A binder for the DUF2171 domain-containing protein from Acetobacteraceae faced a chemically mixed site. Leucines, alanines and a proline lay among polar and acidic side chains, spread over helices, strands and loops. The problem was to cover nonpolar surface while leaving polar groups with either water or a partner.

The target sequence was: MVDTTLIREHMPVVDCHGEPIGTVDTLDAGRIKLTRSGSPDGQHHFIPLAQVSMVDDDKVTTQTTREETFALMRSGQEAQREES

The starting minibinder, 93 residues long, was: PSEREQIRRIAREMEELKRMFDRLASRMSARDLRDFRLLFSSMEEVFRELLRPFRAGRSRDARLYIKVARRQVRRFREKLREARRAIEARENQ

The two are predicted to dock like this:
């Protein structure tokens, strides 16, 4: 079981091959919110906790590749705009 | 199988996992109960987000969400089975 208390601000988030995704800002209602720095559109992006394969002392690792993870984040961003 | 059929299968599996979780919940530690609730809520959110590209006809995005949702269901089932085994081992001691 992924221990959510291990997820801390400033942790790197990497994909299943170790490729960078982003950096943890906070854990928000079952989602990992990423910092805006390094974001191509200047917005916070979110990774659902269910998409996390492992958390250790150093990093959060996603189940998906970098490309898949970014595609999912773009789709989620579209959903938020529809609410606006 | 079609995207619609795969989505129906995911929904049925999530319902089954919810029932399995509910049967175990009173026997879990407070920490495990919290973590499983957060994880299941996260799975539900991904499933709801799957429906948007599917309804909009954006097949590439829908297929990606289906792939991710199926993995999440599989991993959740695995974690519940591990938790059940740990509970049963404790209670048999």

Every structure here was modeled, and every verdict on binding was a prediction drawn from those models, not a measurement. Each design was compared with its parent, the best design up to that point.

The L38F variant, altered in the binder's second helix, showed reduced predicted binding. Neither it nor the starting design could be placed reliably on the target, so contacts could not explain the result.

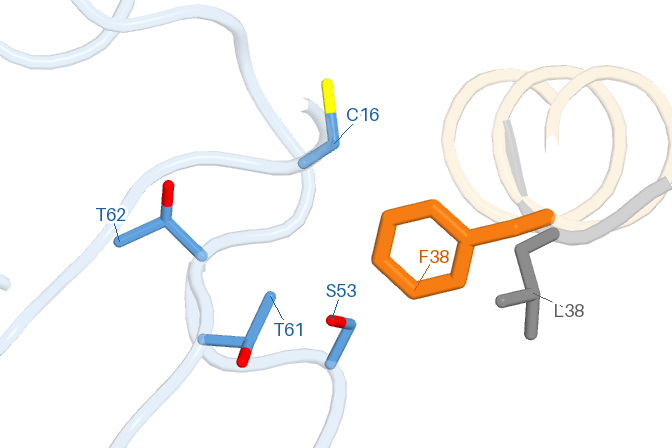
L38F is shown with the old binder laid onto the new pose, the old side chain gray, the new one orange, and target C16, S53, T61 and T62 blue. These views use one predicted model apiece and draw its polar contacts as dashes; the discussion ignores those that don't recur across predictions.

With V46F, the complex was predicted to be far tighter than with the parent. The binder now took a definite position, with F46 on its second helix resting against target P48 and L72. The ring probably reached a nonpolar patch that valine was too short to cover. This design became the parent.

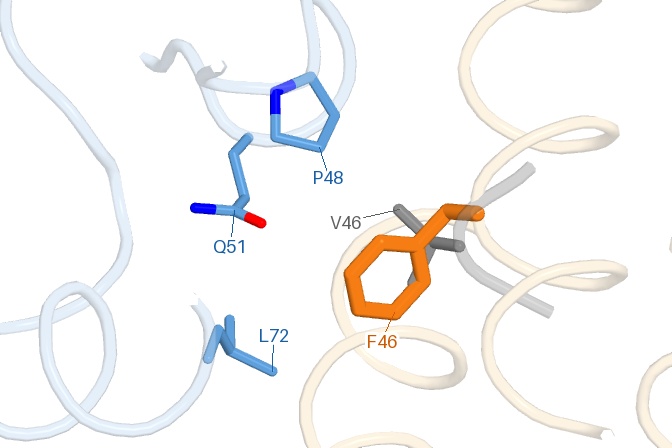
V46F is shown with target P48, Q51 and L72.

F46R was computed to be a strongly affinity-reducing substitution. Arginine still touched target P48 and L72 and added a hydrogen bond to Q51, while binder Y65 gained contacts. However, binder L38, S42 and L64 parted from target T4, G30 and A71, respectively. The new hydrogen bonds apparently could not repay the cost of putting a charge against nonpolar surface.

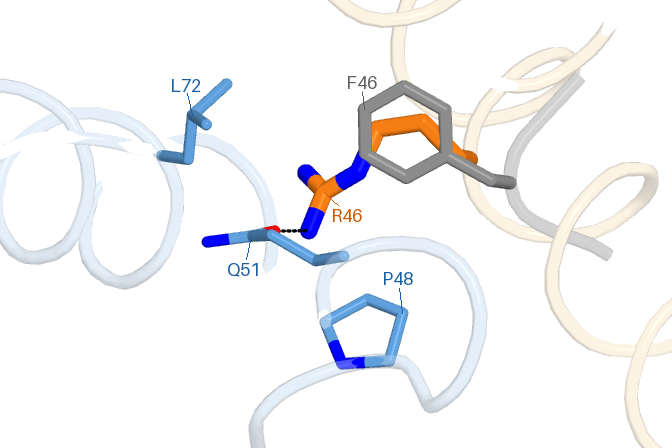
F46R is shown with target P48, Q51 and L72.

Under L38R, interaction with the target was predicted to be disfavored. Leucine had lain against target T4 and A29, whereas arginine hydrogen-bonded to T4 and touched L49. Binder S42 lost its packing with target G30, and binder L64 with target E68, suggesting that the longer side chain unsettled the fit.

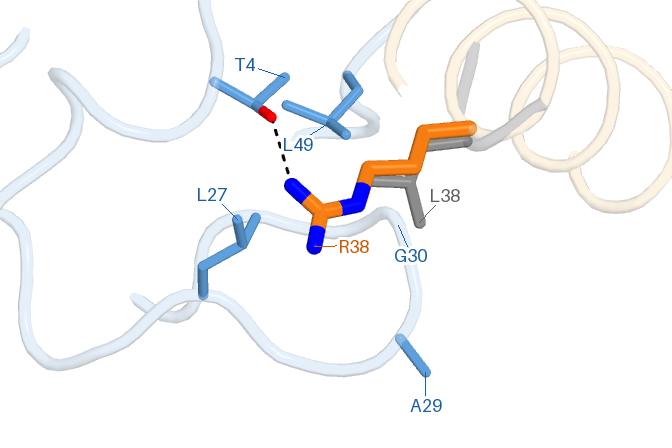
L38R is shown with target T4, A29, G30 and L49.

The E45D variant showed essentially unchanged binding in the model. Glutamate on the second helix had formed a salt bridge with target R31, while aspartate, one carbon shorter, found no lasting partner. The bridge seemed to contribute little, as is common for ion pairs exposed to water. The parent was kept.

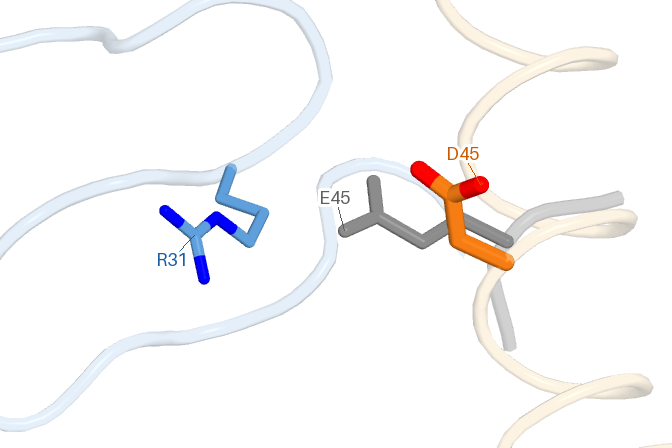
E45D is shown with target R31.

The complex bearing R52Q was predicted to be about as tight as the parent's. Glutamine preserved the second helix's contact with target A79 but gave up the salt bridge to target E83. This ion pair also appeared dispensable, and the substitution was not carried forward.

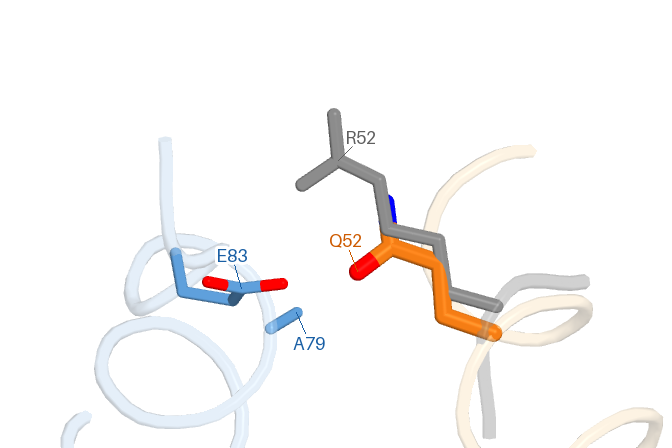
R52Q is shown with target A79 and E83.

D61N, in the third helix, was an affinity-reducing change in the prediction. Both side chains hydrogen-bonded to target S75, and removing a negative charge near target E78 might have been expected to help. Perhaps the charged aspartate was the better hydrogen-bond acceptor, or the accompanying loss of contact between binder L64 and target A71 mattered more.

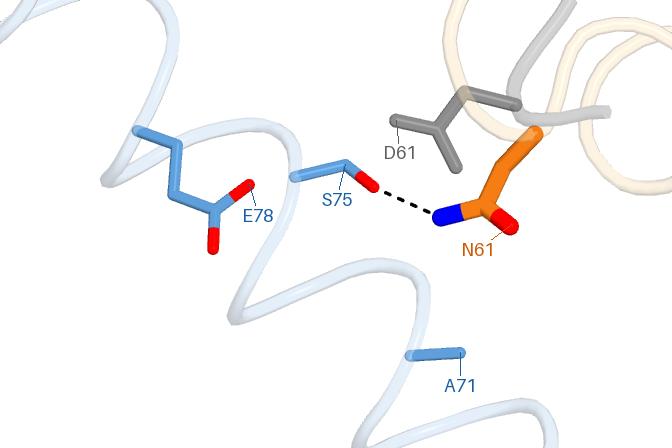
D61N is shown with target A71, S75 and E78.

With L38I, the modeled interaction was strongly disfavored. Isoleucine gave up leucine's contacts with target T4 and A29 and only grazed G30 and L49. One turn away, binder S42 lost its hydrogen bond to the target G30 backbone and its packing against G30 and L49. Isoleucine is the same size as leucine but branches nearer the backbone, which may have kept the helix from seating closely.

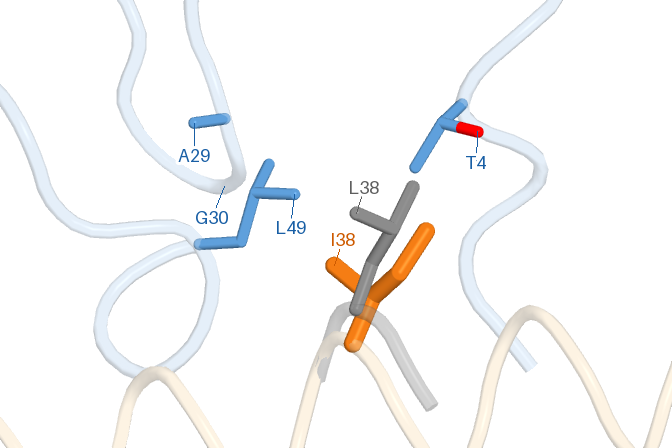
L38I is shown with target T4, A29, G30 and L49.

The Y65N variant showed greatly reduced predicted binding. Tyrosine on the third helix had leaned on target L72, while the small, polar asparagine hardly reached L72 or S75. Binder F46 also left target P48, and binder R52 and D61 lost their polar links to target E83 and S75. The ring probably helped brace both helices against the target.

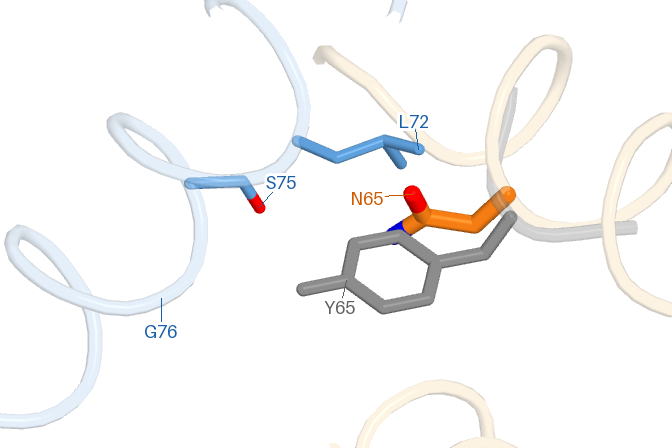
Y65N is shown with target L72, S75 and G76.

The complex bearing L39F was predicted to be tighter. Leucine on the second helix had touched target M1, L49 and A50, and phenylalanine kept M1 and A50. Binder F76 also came against target M1, although binder L38 left target T4. Methionine's polarizable side chain suits aromatic rings, so enclosing it with them plausibly explained the gain. This design became the parent, carrying V46F + L39F.

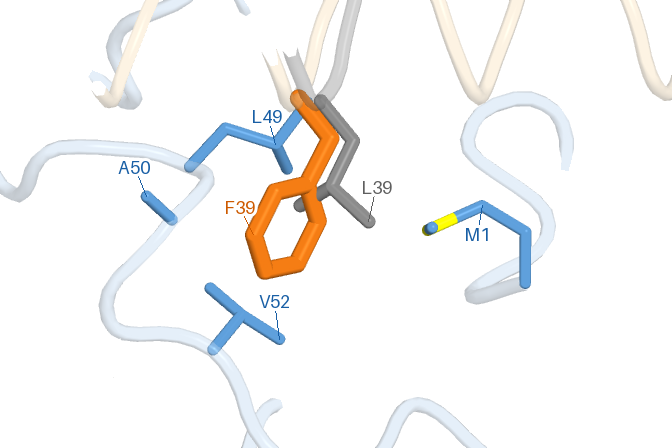
L39F is shown with target M1, L49, A50 and V52.

R58H, in a binder loop, was computed to be affinity-neutral. Arginine's salt bridges to target E78 and E82 disappeared, and histidine made no stable contact. Either the bridges were worth little, or a new hydrogen bond from binder R75 to the target V52 backbone offset their loss. The parent stayed in place.

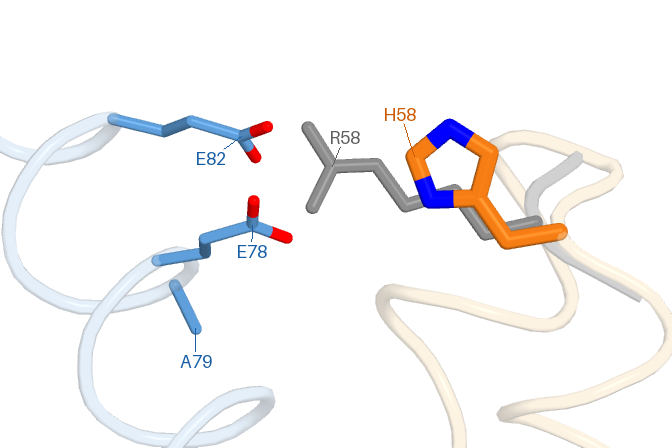
R58H is shown with target E78, A79 and E82.

Under Y65N, now made in the parent containing F39, binding was predicted to be disfavored. Asparagine again replaced the ring's contact with target L72 by a glancing approach to L72 and S75, and binder D61 again lost its hydrogen bond. Binder R58 and L64 lost contacts too. Gains at binder L38, R71 and R75 may have explained why the penalty was milder than before.

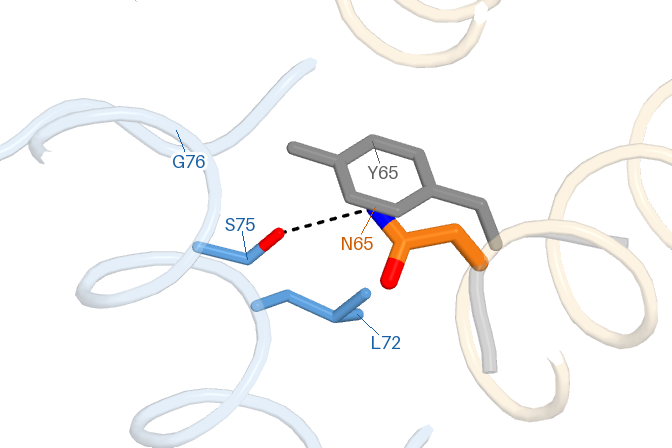
Y65N is shown with target L72, S75 and G76.

The F46L variant showed sharply reduced binding in the model. Phenylalanine had rested on target L72 in this parent, but leucine kept no consistent contact. Binder S42, R58 and D61 also lost interactions, although binder Y65 gained one with target S75. Taken with valine and arginine, this suggested that the position needed both reach and a broad nonpolar face.

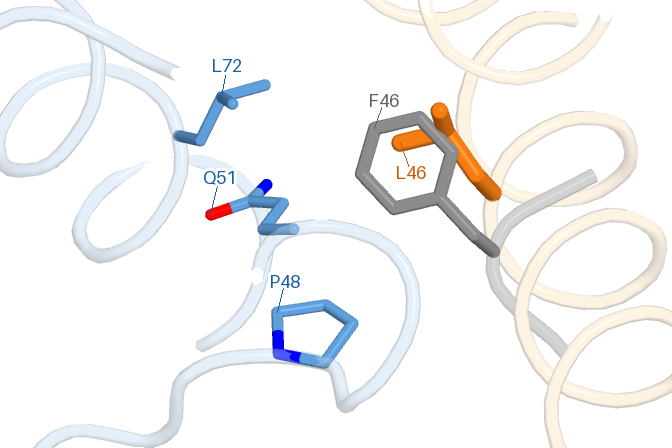
F46L is shown with target P48, Q51 and L72.

With L38T, the complex was predicted to be looser. Leucine had touched target A29, whereas threonine merely brushed target G30 and L49. Binder R31 lost its salt bridge to target D3, and binder D35 lost its hold on target T4. Like isoleucine, threonine branches close to the backbone and may have fitted this stretch of helix poorly.

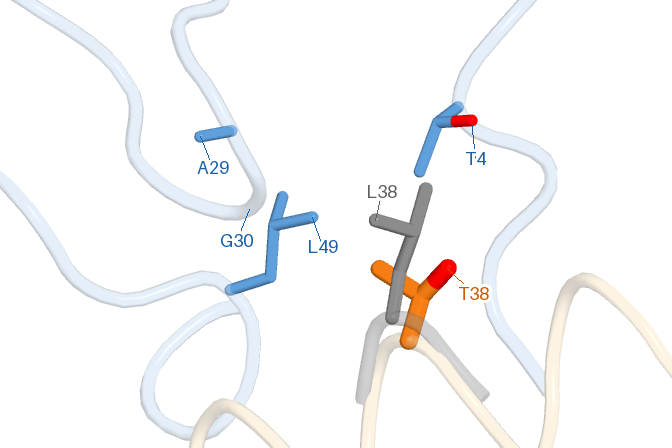
L38T is shown with target T4, A29, G30 and L49.

K67R was an affinity-neutral substitution in the prediction. Both side chains formed a salt bridge from the third helix to target E68, so either positive group appeared adequate. Lysine was retained.

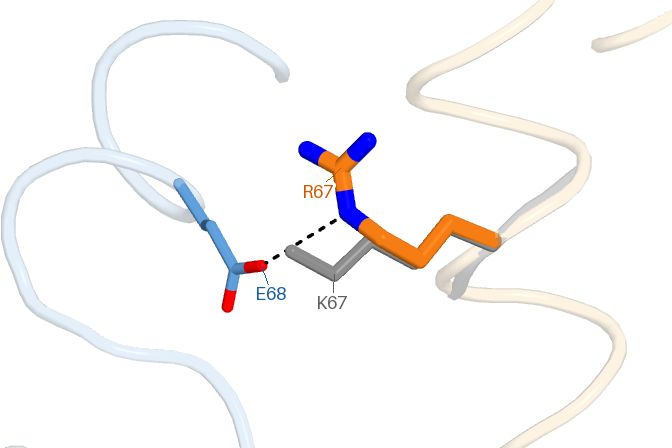
K67R is shown with target E68.

Under R75F, the modeled interaction was favored. Arginine on the third helix had touched target S53 and hydrogen-bonded to its backbone, while phenylalanine spread across target V2, S53 and Q63. That broader packing apparently outweighed the loss of the hydrogen bond, the binder E45 salt bridge, and the contacts of binder L38 and V68 with target A29 and Q51. The substitution was kept.

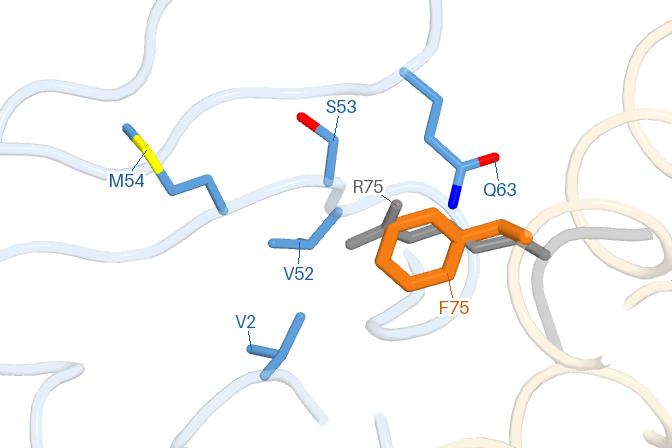
R75F is shown with target V2, V52, S53, M54 and Q63.

The best design overall carried L39F + V46F + R75F. It had a confidently modeled interface and was predicted to bind far better than the start.

Its sequence was: PSEREQIRRIAREMEELKRMFDRLASRMSARDLRDFRLFFSSMEEFFRELLRPFRAGRSRDARLYIKVARRQVRFFREKLREARRAIEARENQ

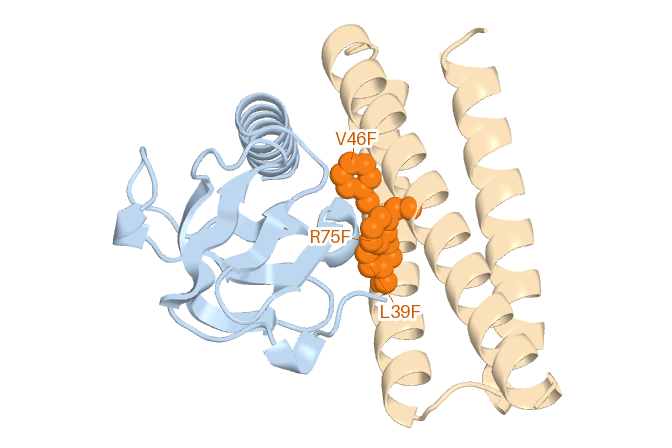
The whole final complex is shown with the target pale blue, the binder pale orange, and the L39F, V46F and R75F side chains as orange spheres.

For this target, the predictions favored aromatic side chains in two regions. Binder F46 and Y65 covered target L72, supported by binder L64 and V68. Near the target's N terminus, binder F39 and F76 met target M1, while binder F75 lay across target V2, S53 and Q63. The models also preferred aspartate to asparagine at binder position 61, facing target S75. At position 38 they preferred leucine to every replacement tried, even though it had no steady target contact in the final complex.

The changes to avoid, by these predictions, were a smaller or charged side chain at binder position 46, a small polar one at 65, and added bulk, charge or branching near the backbone at 38. Salt bridges from binder positions 45, 52 and 58 could each be given up with little computed effect, and either lysine or arginine served at 67. Above all, the predictions favored rings that could reach and cover the target's nonpolar patches.